# Interface substitutions in a nanobody designed against acylphosphatase

The binding site on acylphosphatase posed a mixed chemical problem. Aromatic and aliphatic side chains lay among carboxylates on a helix and a neighbouring strand, so a binder had to cover nonpolar surface while leaving acidic groups solvated or hydrogen-bonded. All structures and binding changes were computed for each variant, not measured.

Target sequence: MNTYKLIVTGRVQKVGYRRFVIEMAETLGYRGYVKNTTDGNVEVVINASYEEDLEFFISKLYDGSMFSHVEDVTCQKIDSCIFRSFEKRS

Starting nanobody: EVQLLESGGGEVQPGGSLRLSCAASGFTFSSYFMHWYRQAPGKQREWVSTISSSGSTYYAESVKGRFTISRDNAKNTLYLQMSSLRAEDTAVYYCARLLSILDATMVWGQGTLVTVKP

Folding the sequences together gives this model.
């Protein structure tokens, strides 16, 4: 089980994007968290065992909420931290 | 340079069918996930379907049972077979791929318009 930090850039704060991420992650069974960053982006941290699950999750991040627009996503493997649920951190 | 070119859009009546194609070049097509997204007038772009490099398929709930994604790796071509089309399926359809997991920038095609007449 690996842990990945994703940074989502675009029109992603104050547009319901974190709610979209929480609902999508809960529906698909992903664990981790989402939070706004001070520089106007969204940070998403997730646990994934397989690259296929990670790539699919990223493709869903580009879906977004009604008023959001995702311009880019970056991805970095970080030190392992195992989550029991998916939560909002603000 | 990665190039994705969609075709096969057009006008169709409700309940009808269309098959979209996406010709891919500039990369090893068989090694990549491929995606379809769509954008209806005045709405944000939304995910429609994904096919993995190994052939696993995924669909948005709104299209399950009506749309089929497939790929032909010998022809470097991605397909979307659409059936039982509804007015709400009217949109520009885009094929797309991520550059890589670590550079998760999405590369988009130019789009092909599907219009389902009311």
């Amino acid at each position: 089980m690996n842990t990945y930090k994703l940074i989502v850039t675009g029109r992603v704060q104050k547009v319901g994007y974190r709610r979209f991420v929480i609902e999508m992650a809960e529906t698909l069974g992903y664990r981790g968290y989402v939070k706004n960053t001070t520089d106007g982006n969204v940070e998403v941290v997730i646990n994934a065992s397989y690259e296929e699950d990670l790539e699919f999750f990223i493709s869903k991040l580009y879906d977004g909420s009604m008023f959001s627009h995702v311009e880019d996503v970056t991805c970095q493997k970080i030190d392992s931290c195992i989550f029991r649920s998916f939560e909002k951190r603000s | 340079e990665v190039q994705l070119l969609e075709s096969g859009g057009g006008e169709v009546q409700p309940g009808g069918s269309l098959r979209l194609s996406c010709a891919a070049s500039g990369f090893t097509f068989s090694s990549y996930f491929m995606h379809w997204y769509r954008q209806a007038p005045g709405k944000q772009r939304e995910w429609v379907s994904t096919i993995s490099s190994s052939g696993s398929t995924y669909y948005a709930e709104s299209v399950k049972g009506r749309f089929t994604i497939s790929r032909d790796n010998a022809k470097n071509t991605l397909y979307l077979q659409m059936s039982s089309l509804r007015a709400e399926d009217t949109a520009v359809y885009y094929c797309a791929r991520l550059l890589s997991i670590l550079d998760a920038t999405m590369v988009w095609g130019q789009g092909t318009l599907v219009t389902v007449k009311p």

Numbering is sequential along each chain, and residues belong to the nanobody unless assigned to the target. Initially, Phe33 in CDR1 lay against target Glu52 and Glu55, framework Trp47 and CDR2 Tyr58 met target Phe56, and CDR3 spanned the helix and strand. Each mutant was built from and compared with the best design so far, termed the reference.

## Ser52→Phe/Tyr58→Arg/Ile101→Leu

The predicted outcome of Ser52→Phe/Tyr58→Arg/Ile101→Leu was improved engagement of the target. In CDR2, Ser52 had only grazed target Glu52, whereas phenylalanine covered both it and target Phe56, which Arg58 also touched, as tyrosine had. In CDR3, Leu101 retained target Leu54 and Glu55 and added target Glu51, while Met106 reached target Ser59. Broader packing plausibly helped, although no substitution was isolated. This mutant became the reference.

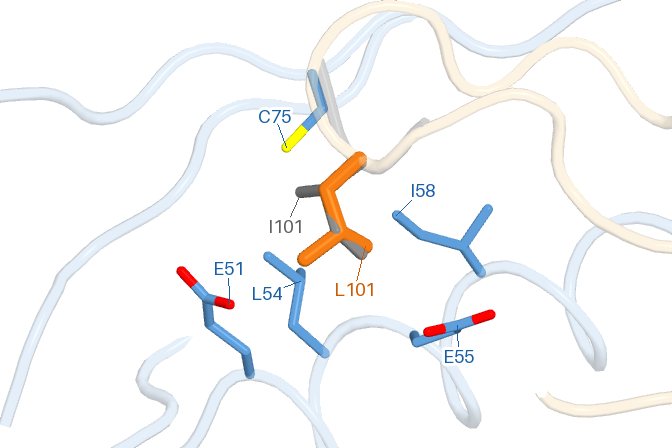
Ile101→Leu, with the old side chain in gray, the new in orange, and target Glu51, Leu54, Glu55, Ile58 and Cys75 in blue. Each close-up shows one of several predicted models, with close polar atoms joined by dashes; the discussion ignores those that don't recur across predictions.

## Phe33→Asn/Leu102→Pro

The computed effect of Phe33→Asn/Leu102→Pro on binding, judged against the reference, was a large reduction. Phe33 had rested on target Glu52 and Glu55, and Leu102 in CDR3 had brushed target Cys75. The mutant could not be placed reliably, leaving ring loss and proline's backbone restriction as possible causes.

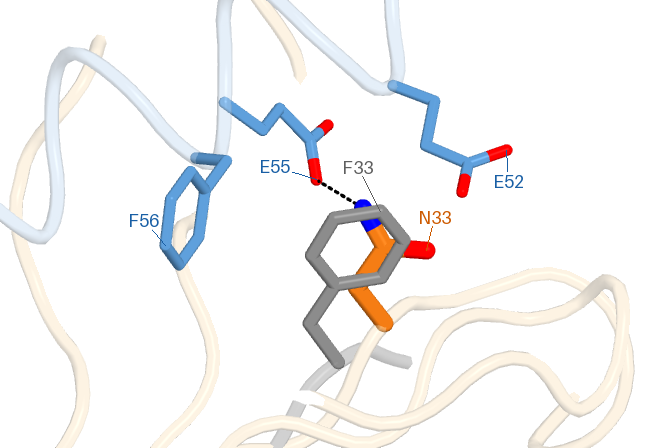
Phe33→Asn beside target Glu52, Glu55 and Phe56.

## Leu98→Arg/Leu102→Trp

The binder was altered by Leu98→Arg/Leu102→Trp, and its modelled grip was greatly loosened. Leu98 in CDR3 had contacted target Glu55 and Ile58, while Leu102 lay near target Cys75. No dependable complex emerged. Despite the nearby carboxylate, arginine may have suited the partly nonpolar site poorly, or tryptophan may have crowded the loop.

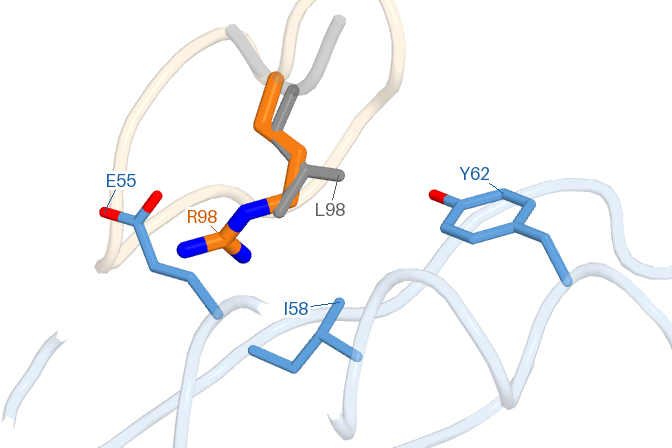
Leu98→Arg with target Glu55, Ile58 and Tyr62.

## Arg58→Tyr/Thr105→Trp

In our computational screen, Arg58→Tyr/Thr105→Trp was predicted to weaken binding sharply. Arg58 had lain against target Phe56, and Thr105 in CDR3 had hydrogen-bonded to target Asp72. The new geometry was uncertain. Exchanging a small hydroxyl-bearing side chain for an indole was a plausible cost, though inseparable from the reversion at 58.

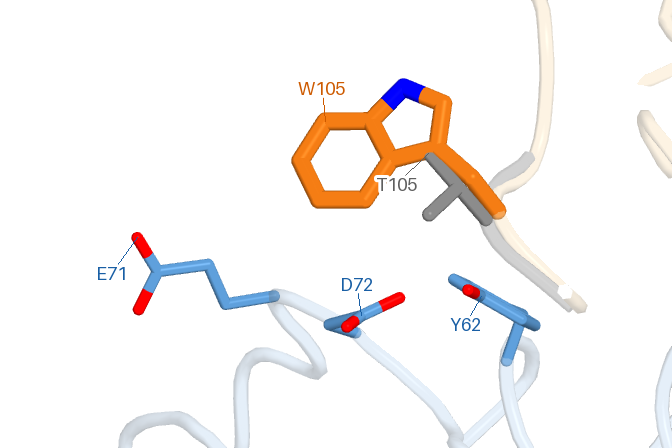
Thr105→Trp near target Tyr62, Glu71 and Asp72.

## Phe33→Asn/Leu99→Arg/Leu102→Gly

Phe33→Asn/Leu99→Arg/Leu102→Gly was annotated by prediction as probably a much worse binder. Asn33 gave up the ring's contact with target Glu52 but hydrogen-bonded to target Glu55. Ser54 and the Ala104 backbone gained bonds to target Glu52 and Val73, respectively. Position 99 remained without a stable partner, Gly102 lost leucine's marginal contact, and framework Tyr37 no longer rested against target Tyr62. That loss, or a more flexible CDR3, may have outweighed the new bonds.

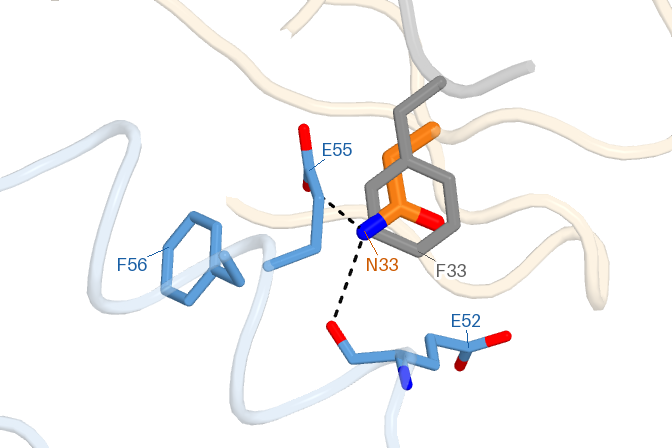
Phe33→Asn with target Glu52, Glu55 and Phe56.

## Phe33→Tyr/Thr105→Asn

For target engagement, the predicted outcome of Phe33→Tyr/Thr105→Asn was a large loss. Both original residues had faced acids: Phe33 at target Glu52 and Glu55, and Thr105 at target Asp72. Both replacements could donate hydrogen bonds, but without a trustworthy structure the loss went unexplained.

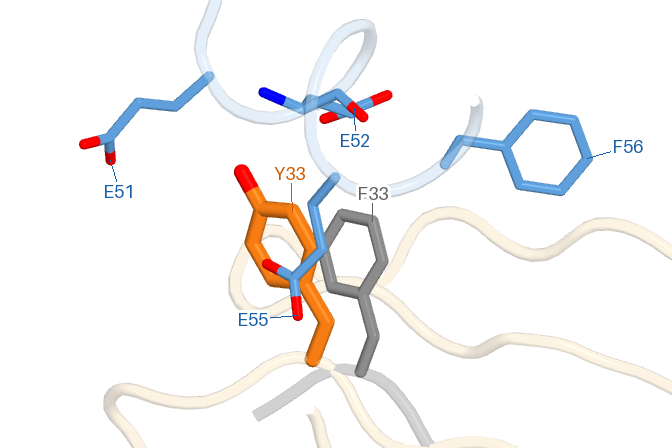
Phe33→Tyr beside target Glu51, Glu52, Glu55 and Phe56.

## Phe33→Tyr/Thr50→Tyr/Phe52→Tyr

Relative to the reference, the modelled effect of Phe33→Tyr/Thr50→Tyr/Phe52→Tyr was a steep reduction in binding. The replaced residues had together covered target Glu52, Glu55 and Phe56. Three tyrosines may have overfilled this patch, although their positions could not be established.

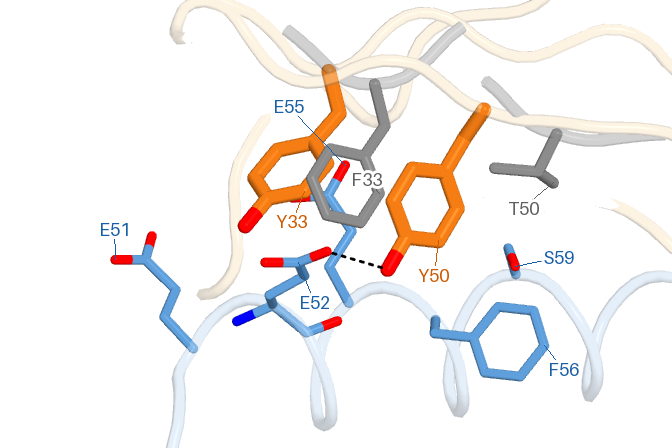
Phe33→Tyr/Thr50→Tyr with target Glu51, Glu52, Glu55, Phe56 and Ser59.

## Phe33→Asn/Leu102→Thr

With Phe33→Asn/Leu102→Thr, the binder's predicted grip was tightened. Asn33 replaced aromatic contact against two glutamates with a hydrogen bond and close contact to target Glu55. His35 also bonded to that carboxylate, and Ser54 to target Glu52. This polar network apparently outweighed the lost contacts of Thr50 with target Phe56 and Met106 with target Ser59.

Thr102, like leucine, only skimmed target Cys75. Yet this mutant differed from Phe33→Asn/Leu102→Pro solely at 102, suggesting that the position mattered through loop conformation. Both substitutions entered the reference.

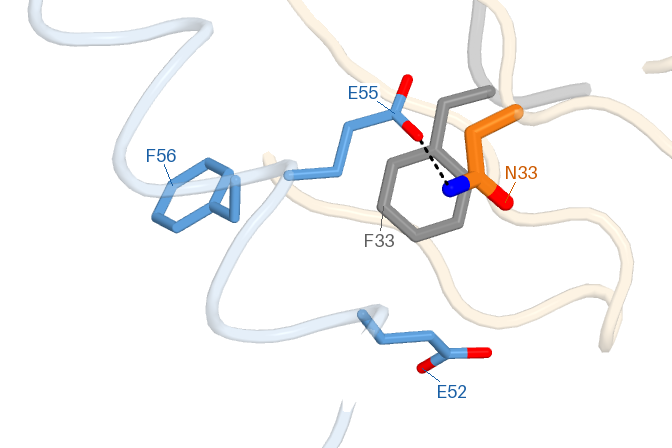
Phe33→Asn alongside target Glu52, Glu55 and Phe56.

## Ser54→Arg/Leu101→Trp

In the screen, Ser54→Arg/Leu101→Trp was predicted to weaken binding greatly. Arg54 in CDR2 traded serine's hydrogen bond for salt bridges to target Glu52 and Asp53. Trp101 reached target Tyr4 and bonded to target Glu51, but left target Glu55. Although further contacts formed elsewhere, His35 lost its packing against target Glu55, and Ala104 its backbone bond to target Val73. Exposed salt bridges often contribute little and may not have repaid these losses.

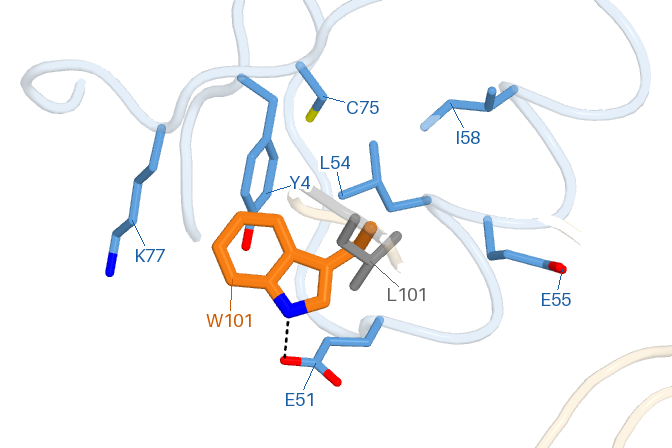
Leu101→Trp among target residues including Tyr4, Glu51, Leu54 and Glu55.

## Ser54→Gly/Asp103→Asn/Thr105→Val

The prediction marked Ser54→Gly/Asp103→Asn/Thr105→Val as probably a worse binder. Asn103 removed a negative charge near target Asp72, and Thr102 gained a backbone bond to target Cys75. However, Gly54 lost the hydrogen bond to target Glu52, and Val105 touched target Asp72 without bonding to it. The two hydroxyls may have been worth more than the relieved repulsion.

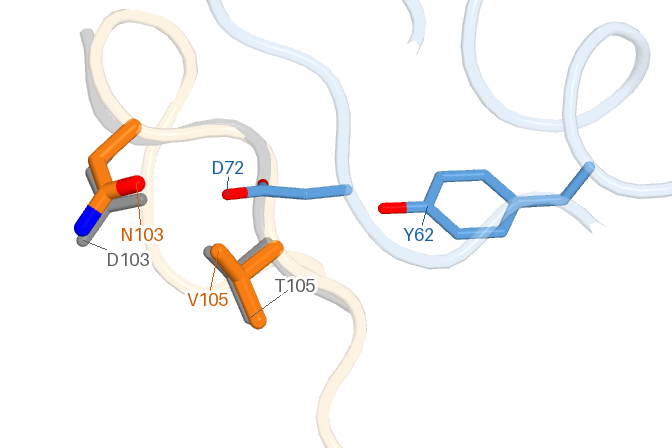
Asp103→Asn/Thr105→Val with target Tyr62 and Asp72.

## Ser54→His/Ala104→Met

The computed outcome of Ser54→His/Ala104→Met was a major loss of engagement. Ser54 had bonded to target Glu52. Ala104 in CDR3 had nestled against target Ile58 and Val73, its backbone bonding to target Tyr62 and Val73. No binding mode was well supported, but methionine may have been too long for this space.

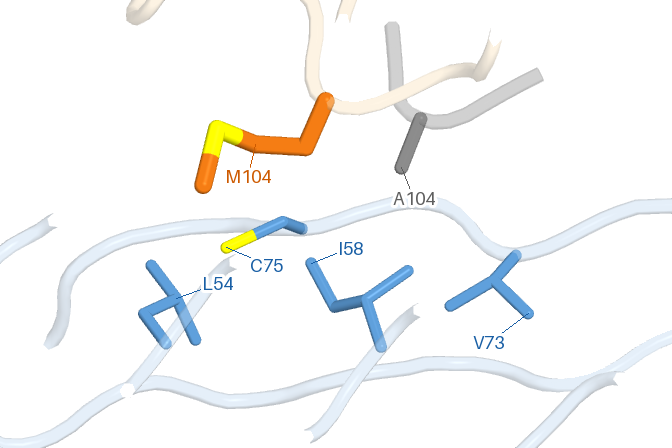
Ala104→Met near target Leu54, Ile58, Val73 and Cys75.

## Phe52→Asn/Leu101→Met/Ala104→His

Against the reference, the expected effect of Phe52→Asn/Leu101→Met/Ala104→His was greatly reduced binding. Phe52 and Leu101 had covered the acidic start of the target helix, and Ala104 had sat between helix and strand. The new contacts were indeterminate; a bulky imidazole at 104 was one possible cause.

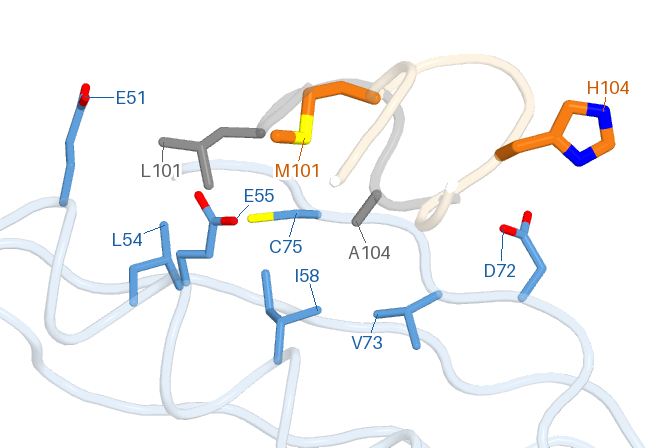
Leu101→Met/Ala104→His, superimposed on the earlier design's pose, with target residues including Leu54, Glu55, Ile58 and Val73.

## Asn33→Ile/Phe52→Val/Leu101→Gly

After Asn33→Ile/Phe52→Val/Leu101→Gly, the binder's modelled grip was much looser. Its orientation was unresolved. Chemically, isoleucine could not reproduce the Asn33 hydrogen bond to target Glu55, valine offered less surface to target Glu52, and glycine removed the side chain that had met target Glu51, Leu54 and Glu55. Any of these could have contributed.

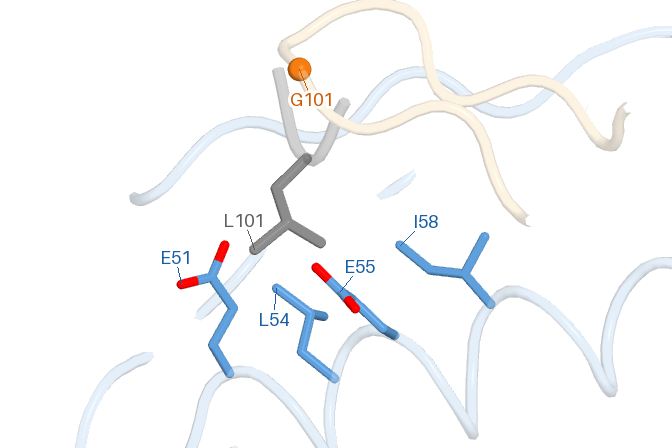
Leu101→Gly beside target Glu51, Leu54, Glu55 and Ile58.

## Phe52→Tyr/Arg58→Leu/Ala104→Val

Our screen predicted that Phe52→Tyr/Arg58→Leu/Ala104→Val would weaken binding severely. Phe52 and Arg58 had contacted target Glu52 and Phe56, respectively, and Ala104 had paired with the target strand. A branched side chain at 104 might have hindered that pairing, but no reliable structure was available to show it.

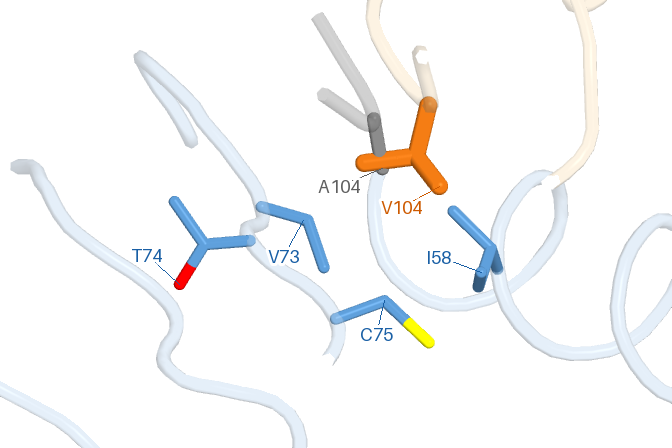
Ala104→Val with target Ile58, Val73, Thr74 and Cys75.

## His35→Tyr/Phe52→Val/Ser54→Arg

Computation classed His35→Tyr/Phe52→Val/Ser54→Arg as probably a far worse binder. His35 in CDR1 had bonded to target Glu55, while Phe52 and Ser54 had engaged target Glu52. The mutant's placement was doubtful, so disruption around both glutamates remained an inference.

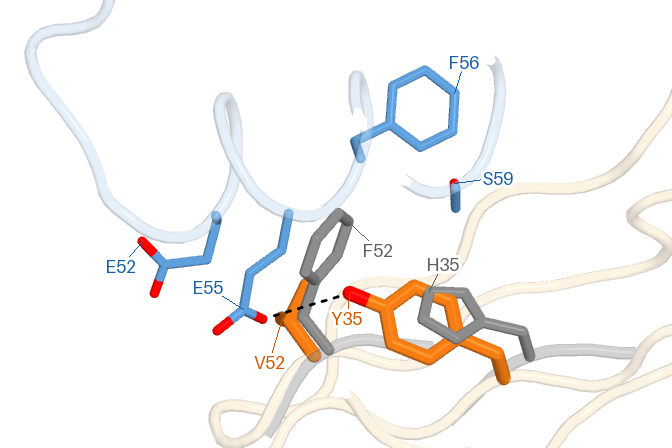
His35→Tyr/Phe52→Val near target Glu52, Glu55, Phe56 and Ser59.

## Ala104→Val/Thr105→Met

The predicted outcome of Ala104→Val/Thr105→Met for engagement was a large loss. The original pair had held target Val73 and Asp72 through hydrogen bonds. No credible arrangement was obtained, but added bulk at 104 and removal of the hydroxyl at 105 could each have disturbed this strand contact.

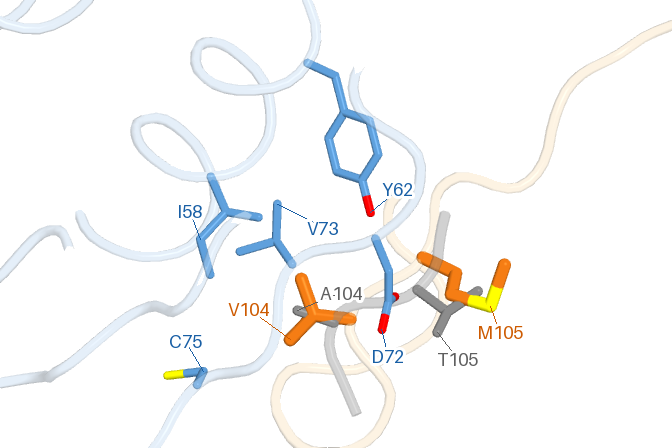
Ala104→Val/Thr105→Met with target Ile58, Tyr62, Asp72, Val73 and Cys75.

## Phe52→His/Thr102→Ser

The computed effect of Phe52→His/Thr102→Ser, compared with the reference, was a sharp reduction in binding. Phe52 had lain against target Glu52, and Thr102 had scarcely reached target Cys75. These modest contacts did not explain so large a change, and the mutant's own could not be assigned.

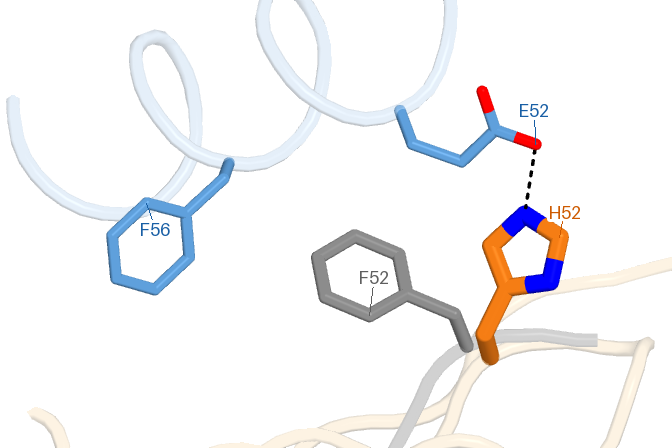
Phe52→His beside target Glu52 and Phe56.

## Ser53→Thr/Thr57→Ile

The binder was altered by Ser53→Thr/Thr57→Ile, and its predicted grip was tightened. Neither CDR2 position contacted the target consistently, before or after. Thr102 gained a backbone bond to target Cys75, but that bond had also appeared with Ser54→Gly/Asp103→Asn/Thr105→Val, so it did not guarantee improvement. An indirect effect on loop shape was possible. Both substitutions were retained.

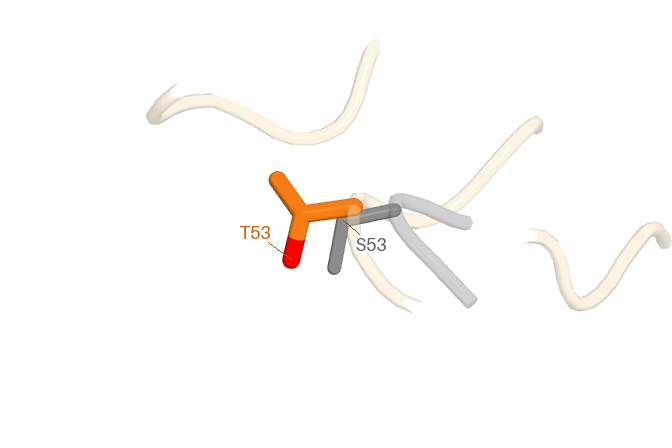
Ser53→Thr, with no target residue near enough to be drawn.

## Combined substitutions

The best design carried Phe33→Asn/Ser52→Phe/Ser53→Thr/Thr57→Ile/Tyr58→Arg/Ile101→Leu/Leu102→Thr. It was predicted to bind far better than the starting nanobody, through a confidently modelled interface.

Final sequence: EVQLLESGGGEVQPGGSLRLSCAASGFTFSSYNMHWYRQAPGKQREWVSTIFTSGSIRYAESVKGRFTISRDNAKNTLYLQMSSLRAEDTAVYYCARLLSLTDATMVWGQGTLVTVKP

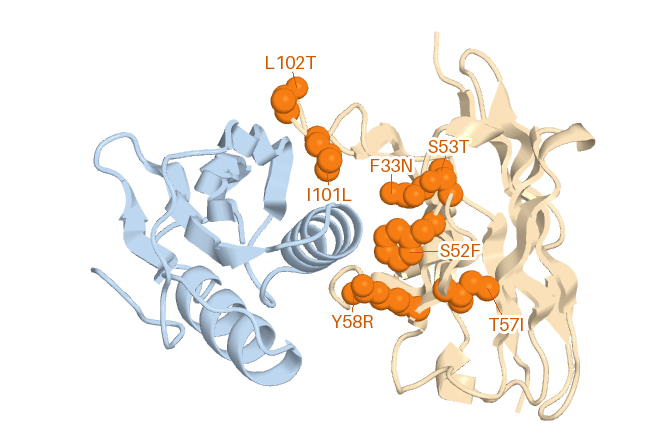
The final complex, with the target in pale blue, the binder in pale orange and side chains differing from the start as orange spheres.

## What the target asked of a binder

Along the acidic helix, the predictions favored compact hydrogen-bond donors: Asn33 and His35 for target Glu55, and Ser54 for target Glu52. Nonpolar surface from Phe52, Leu98 and Leu101 flanked them. Arg58 combined contact with target Phe56 and, in the final model, a salt bridge to target Asp53. Trp47 also covered target Phe56, while Tyr37, Met106 and Trp108 surrounded target Tyr62.

Along the strand, they favored a close CDR3 backbone, with Thr102 paired to target Cys75, a small Ala104 at target Val73, and the Thr105 hydroxyl at target Asp72.

Disfavored mutants included those with larger residues at 104, replacements of Phe52, Ser54 or Thr105, or proline at 102. Extra salt bridges did not ensure better predicted binding. Because substitutions were made in groups, most of these preferences remained inferences about individual positions.